# An antibody Fv against a Haloarcula HTH domain protein

The target was an HTH domain-containing protein from Haloarcula, possibly a single domain of it.

Target sequence: MTEDRDSEGGRPREYDENDVLMALRDLDDGSGVRTGEVAERVGCSTRTALRRLSSLEEDGEVESVKVTERMKLWSVIGE

Starting Fv: VH: QVQLVQSGAEVKKPGSSVKVSCKASGGSSDKYIVSWVRQAPGQGLEWMGSISTFSGTANYAQKFQGRVTITADESTSTAYMELSSLRSEDTAVYYCARERLYMMRHWGQGTLVTVSS VL: DIQMTQSPSSVSASVGDRVTITCRASQGIGLWFNWYQQKPGKAPKLLIYAASNLYSGVPSRFSGSGSGTDFTLTISSLQPEDFATYYCQQTFSSPTFGQGTKVEIK

Predicted starting complex, target first:
Amino acid sequence: MTEDRDSEGGRPREYDENDVLMALRDLDDGSGVRTGEVAERVGCSTRTALRRLSSLEEDGEVESVKVTERMKLWSVIGE
Amino acid sequence: QVQLVQSGAEVKKPGSSVKVSCKASGGSSDKYIVSWVRQAPGQGLEWMGSISTFSGTANYAQKFQGRVTITADESTSTAYMELSSLRSEDTAVYYCARERLYMMRHWGQGTLVTVSS
Amino acid sequence: DIQMTQSPSSVSASVGDRVTITCRASQGIGLWFNWYQQKPGKAPKLLIYAASNLYSGVPSRFSGSGSGTDFTLTISSLQPEDFATYYCQQTFSSPTFGQGTKVEIK
């Protein structure tokens, strides 16, 4: 799936879902990745990474699991 | 959909070795963990070890360290578990399970290994 | 290793009964905890992950709760296909399973 932002005039986006997804794929070995680790790789805030990861999860591209009150792990869906 | 098919049942003598295979089909991710879990007759589940298909790194339960070797061949989508120095207490059904995010989501059908003299 | 202790060892119940199974960890494990179901002659199937989340395809009569050391699996209205053995599992460290709880027909 390709986002069509570049075919429309307007402001450059900071980061899109594809950048976050690629970072997650690079970092994830099947055991999952913390939101902060994704943010660091992409070069965005943790809040921005969380928003994008949540959107990808709604779209069925990634999944998450909460393992403590404060820690959530993300993984690309691999069936 | 992911499917795991294991090699057939084996009858072994004490002191020998057994190597069980686990072939995967389906699924879209090339990065997952294969765990091996055994179950003696009438008993519970016992984790033996695992291997990451990405790094090739294997980890073993301390009880089996030195007797178990877990390997994977990505070209054939097959993982292997070899248990050496078999004894009657090793009689069990041996399962492989495909794991992501600490969930054993897909299991093979199990391989009965019987160790008797 | 972290020891997981299930209670009870077995339950005799009728269709429609509420069944509760508990599992205790020998140390705190947060939500690094799953439940599996196993029917005779079959491989285990994942039911609940991270203590309270239903895995895909699992009926809503199953629920899980707990964190830390004490965890509970509840079947709100037992169905014929629910007669099975249930295992808890910790994933905080090298995984270990509880000894199992067999749910059988009265």

All structures and binding changes here were computational predictions, not observations. Numbering is sequential along each chain. Antibody residues are marked heavy or light, and unmarked residues are the target's.

The third heavy loop lay between the target's strands and its Asp28–Gly32 loop. Heavy Leu101 rested on Glu63, Ser64, Val65, Leu73 and Ser75, with a backbone hydrogen bond to Gly30. Heavy Arg100 and heavy Arg105 formed salt bridges with Asp28 and Glu63, respectively. The light chain covered Val65 to Thr68, while the first heavy loop reached Arg25, Asp29 and the target's tail.

Each mutant was built from and compared with the best design so far, called the reference.

## The first loop of each chain

Heavy Tyr32Asp replaced a ring that only grazed Asp29. The prediction marked it as a probably neutral change. The aspartate found no lasting contact, suggesting that the ring had contributed little.

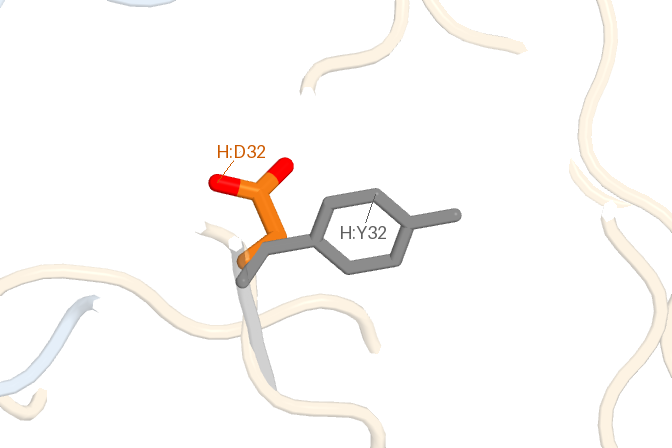
Heavy Tyr32Asp, with the old side chain gray and the new one orange; target residues, blue in these close-ups, are too distant to appear. Only one of the repeated predictions is pictured each time, with dashes for its possible hydrogen bonds; the discussion ignores those that don't recur across predictions.

Light Leu31Thr altered a residue that lay against Lys66, Val67 and Thr68 and bonded backbone to backbone with Val67. This mutant showed a predicted loss in affinity. Threonine kept that bond and added another to the Val67 backbone, but lost the packing. Covering the strand probably mattered more than the extra bond.

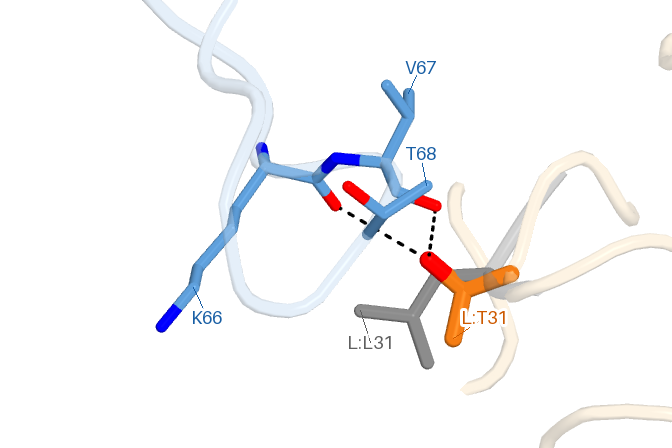
Light Leu31Thr beside target Lys66, Val67 and Thr68.

Heavy Tyr32Lys put a positive charge at the position skimming Asp29. Were it adopted, the target would be expected to be held about as tightly. Lysine only brushed Asp29, Gly78 and Glu79, forming no salt bridge despite the acidic surroundings.

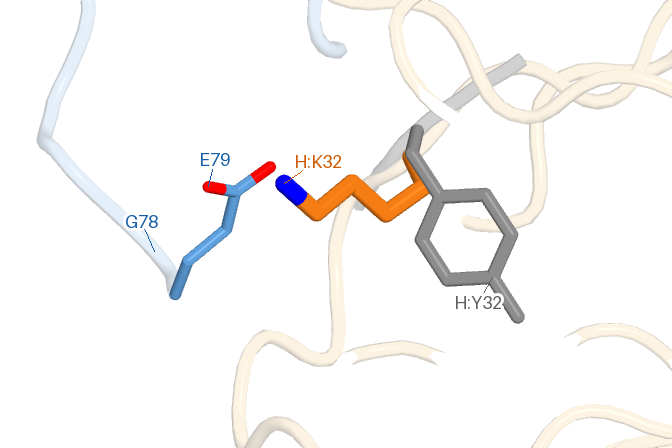
Heavy Tyr32Lys with target Gly78 and Glu79.

Light Gly30Asp added a side chain where glycine had scarcely reached Val67. With it in place, the target was predicted to be engaged better, and this mutant became the reference. Aspartate settled against Thr68, plausibly extending the light chain's hold along the strand.

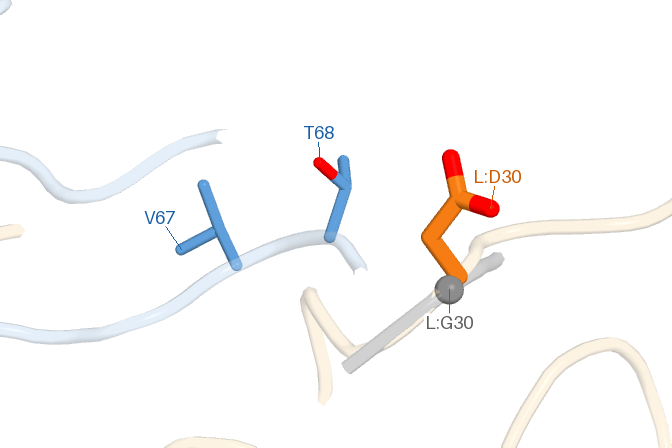
Light Gly30Asp near target Val67 and Thr68.

Light Leu31Tyr enlarged the residue that now packed and hydrogen-bonded at Val67. It was computed to be roughly neutral and was not kept. Tyrosine retained the backbone bond, covered Lys66 to Thr68 and hydrogen-bonded to Glu69. Elsewhere, heavy Asp30 gained contact with Gly78 and heavy Phe54 lost Asp29, so gains and losses may have cancelled.

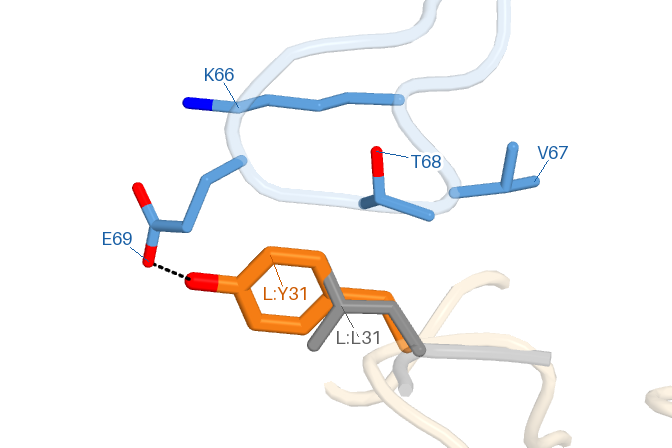
Light Leu31Tyr along target Lys66, Val67, Thr68 and Glu69.

Light Trp32Phe shrank a ring resting on Val67 and Leu73. Predicted affinity was essentially unchanged. Phenylalanine kept only Val67, so reaching Leu73 from here appeared dispensable.

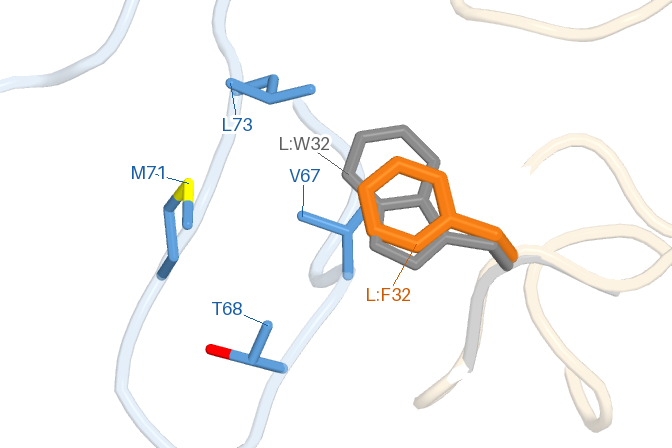
Light Trp32Phe with target Val67, Thr68, Met71 and Leu73.

## The heavy chain at the target's loops and tail

Heavy Lys31Asp, Phe54Leu and Arg100Tyr came together with light Asp30Leu. Heavy Lys31 had bonded to the Arg25 backbone, heavy Phe54 had lain on Asp29, and light Asp30 on Thr68. Heavy Arg100 had linked Asp28, Ser75 and the Val76 backbone. The prediction was that this mutant would hold the target far more weakly. No reliable binding position emerged. Removing positive charges and adding a negative one near an acidic loop may have hurt, but no change could be singled out.

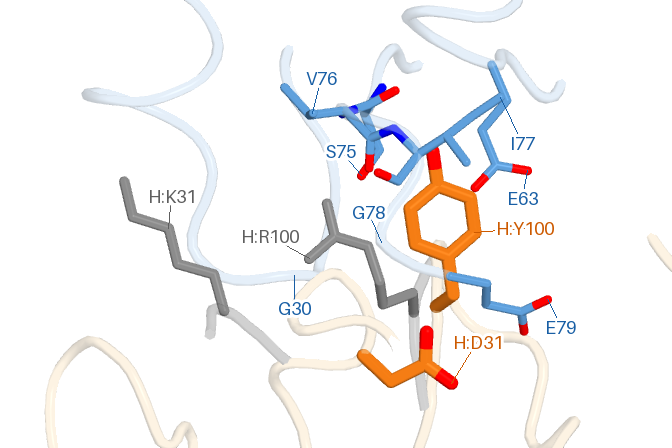
Heavy Arg100Tyr and Lys31Asp, laid onto the reference pose, with target Gly30, Glu63 and Ser75 to Glu79.

Heavy His106Arg changed a residue in faint contact with Glu79. With arginine there, modelled engagement matched the reference. The new side chain held no steady contact, so its charge apparently went unused.

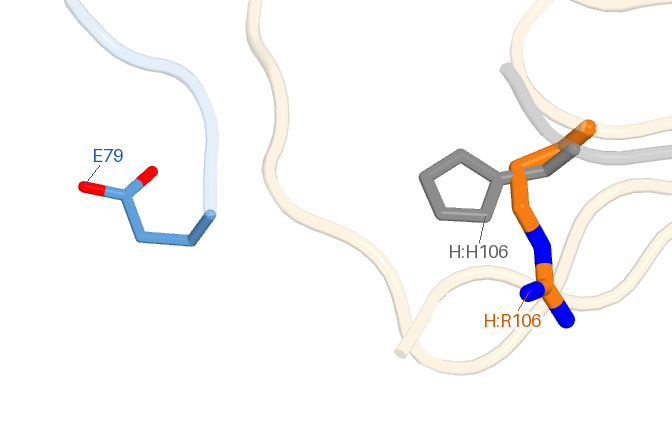
Heavy His106Arg near target Glu79.

Heavy Ser29Tyr put a large ring where serine now just grazed Gly78. This was probably neutral, according to the prediction. Tyrosine found no stable partner on the target.

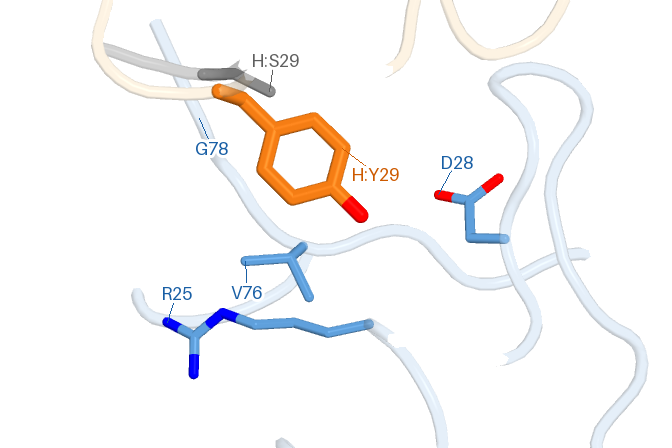
Heavy Ser29Tyr with target Arg25, Asp28, Val76 and Gly78.

Heavy Gly27Asn, Tyr32Gly and Leu101Ile were combined with light Leu31Phe. The first two positions had brushed Glu79 and Asp29, respectively. Heavy Leu101 had sat on the strands and bonded to Gly30, and light Leu31 had held Val67. The mutant registered a computed loss in affinity. Yet isoleucine kept the leucine's contacts, phenylalanine spread over Lys66 to Glu69, and the other positions stayed marginal. The contacts did not explain the loss.

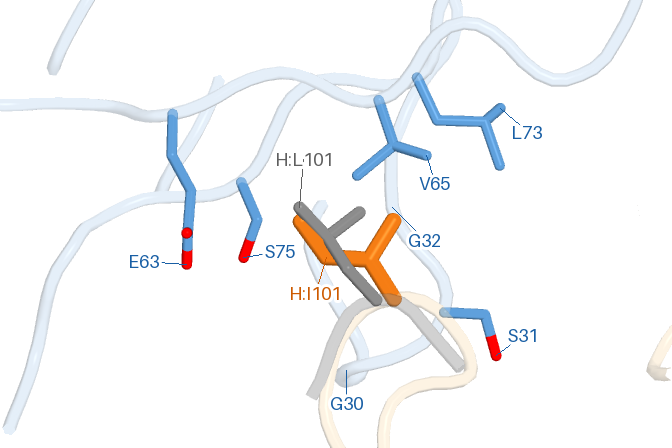
Heavy Leu101Ile among target Gly30, Ser31, Gly32, Glu63, Val65, Leu73 and Ser75.

## The third heavy loop and its surroundings

Heavy Tyr102His replaced a ring lying on Ser31 and Leu73. Adopting it was predicted to tighten the hold on the target, and it became the reference. Histidine gave up Leu73 but stayed against Ser31 and hydrogen-bonded to its backbone. A compact polar ring probably suited this loop's exposed backbone.

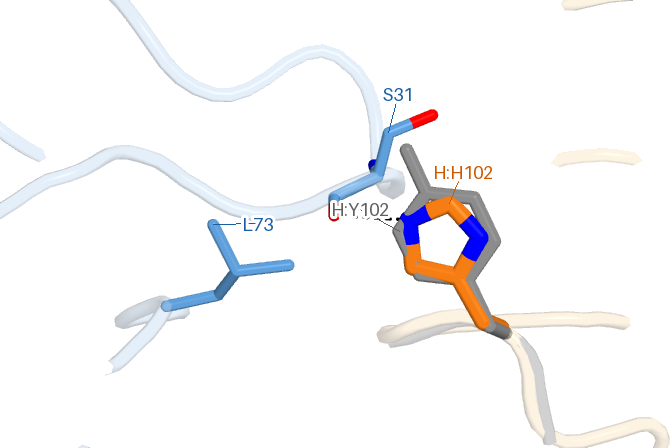
Heavy Tyr102His with target Ser31 and Leu73.

Heavy Lys31His, Phe54Leu and His102Leu were joined by light Asp30Gly. The old residues had contacted the Arg25 backbone, Asp29, Ser31 and Thr68, respectively. With these in place, predicted engagement was far worse than for the reference. Heavy Leu54 still met Asp29, but heavy His31 lost the Arg25 bond, heavy Leu102 traded Ser31 for Leu73, and light Gly30 left Thr68. Undoing both earlier gains probably contributed.

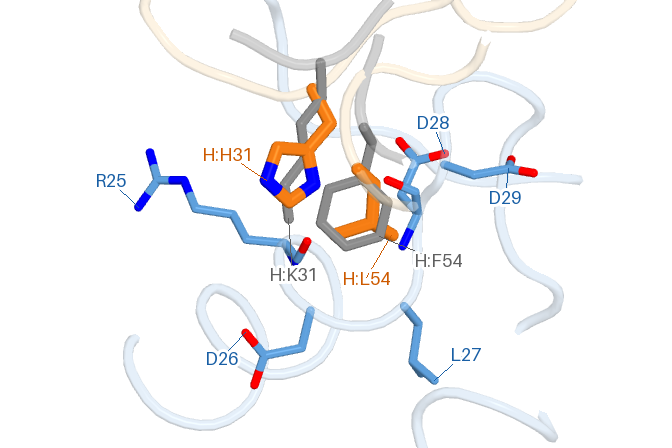
Heavy Lys31His and Phe54Leu beside target Arg25 to Asp29.

Heavy Lys31Tyr, Arg98Gln and Arg105His accompanied light Ala50Thr. Heavy Lys31 had bonded to Arg25 and heavy Arg105 had paired with Glu63. Heavy Arg98 had skimmed Gly78 and Glu79, and light Ala50 had skimmed Val65 and Lys66. The predicted result was a much worse binder. The Fv shifted, with heavy Tyr31 on Val76 and Gly78 and light Thr50 on Val67. Heavy Gln98 and His105 had no lasting contacts, and packing on Ser64, Lys66 and Thr68 was lost. Stripping positive charge from an interface with acidic partners was one plausible cause.

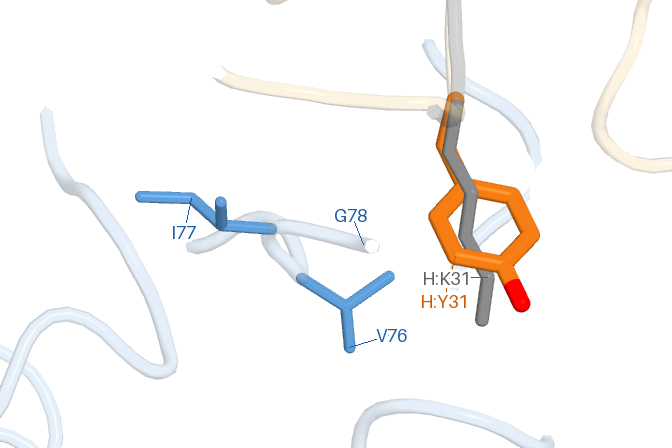
Heavy Lys31Tyr, with the old binder laid onto the new pose, near target Val76, Ile77 and Gly78.

Heavy Arg105Tyr was combined with light Leu31Gly, Ala50Ser and Tyr55Leu. Heavy Arg105 had bridged to Glu63, and light Leu31 had covered Lys66 to Thr68. Light Ala50 had barely reached the strand, and light Tyr55 had no steady contact. Computed affinity fell sharply. Light Ser50 bonded to the Lys66 backbone, but the salt bridge vanished, as did the packing and backbone bond at light 31. Either position could have driven the decline.

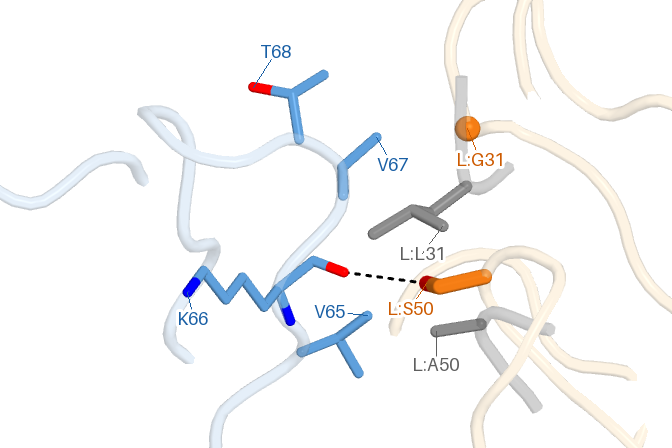
Light Leu31Gly and Ala50Ser along target Val65 to Thr68.

Heavy Lys31Asn, Ser55Thr, Arg100Lys and Met103Gln were made together. Heavy Lys31 had bonded to Arg25, and heavy Arg100 to Asp28, Ser75 and Val76, while the other two had no steady partners. This mutant was expected to hold the target more tightly, and it became the reference. Heavy Asn31 bonded to the Asp28 backbone and rested on Asp29. Heavy Lys100 lost the salt bridge, kept the Ser75 and Val76 bonds and lay against Gly30. Heavy Thr55 grazed Asp29, heavy Gln103 grazed Val65, and heavy Phe54 gained Asp26, though light Leu31 lost Lys66. A closer fit around the acidic loop may explain the gain, which could not be assigned to one change.

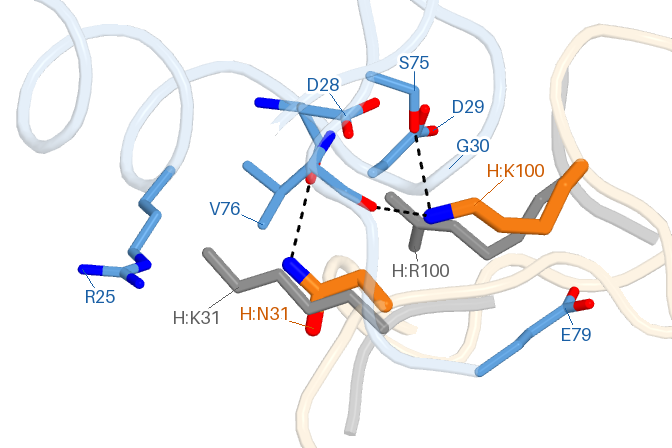
Heavy Arg100Lys and Lys31Asn with target Arg25, Asp28, Asp29, Gly30, Ser75, Val76 and Glu79.

## The whole interface

The best design carried light Gly30Asp and heavy Lys31Asn, Ser55Thr, Arg100Lys, Tyr102His and Met103Gln. It was predicted to bind far better than the start, with a confidently modelled interface.

Final Fv: VH: QVQLVQSGAEVKKPGSSVKVSCKASGGSSDNYIVSWVRQAPGQGLEWMGSISTFTGTANYAQKFQGRVTITADESTSTAYMELSSLRSEDTAVYYCAREKLHQMRHWGQGTLVTVSS VL: DIQMTQSPSSVSASVGDRVTITCRASQGIDLWFNWYQQKPGKAPKLLIYAASNLYSGVPSRFSGSGSGTDFTLTISSLQPEDFATYYCQQTFSSPTFGQGTKVEIK

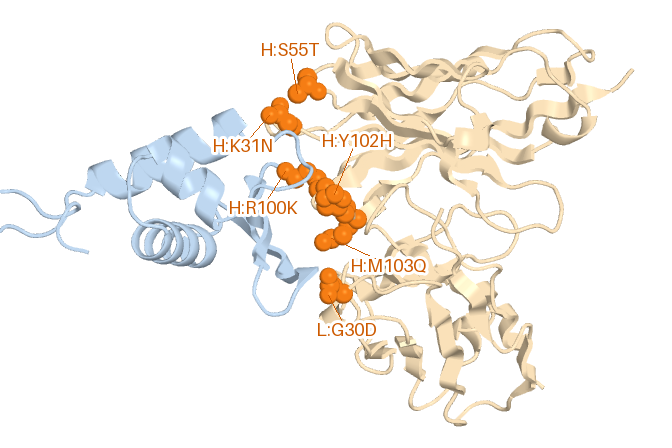
The final complex, with the target pale blue, the binder pale orange and side chains differing from the start as orange spheres.

On the target's strands, the predictions favored substantial hydrophobic side chains: leucine at heavy 101, leucine or tyrosine at light 31, and an aromatic ring at light 32. Aspartate at light 30 extended the contact to Thr68.

Along the target's loop, they favored hydrogen bonds to backbone, from histidine at heavy 102 and, less certainly, asparagine at heavy 31. The best design also kept phenylalanine at heavy 54 against Asp26 and Asp29, a basic residue at heavy 100 reaching Ser75 and Val76, and heavy Arg105 paired with Glu63. Support for these came only from combined changes, and the Asp28 salt bridge appeared dispensable.

The predictions argued against shrinking light 31 and, more tentatively, against removing the positive charge at heavy 100 or 105. Adding charge or bulk at heavy 29, 32 or 106, where side chains hardly reached the target, brought no predicted benefit.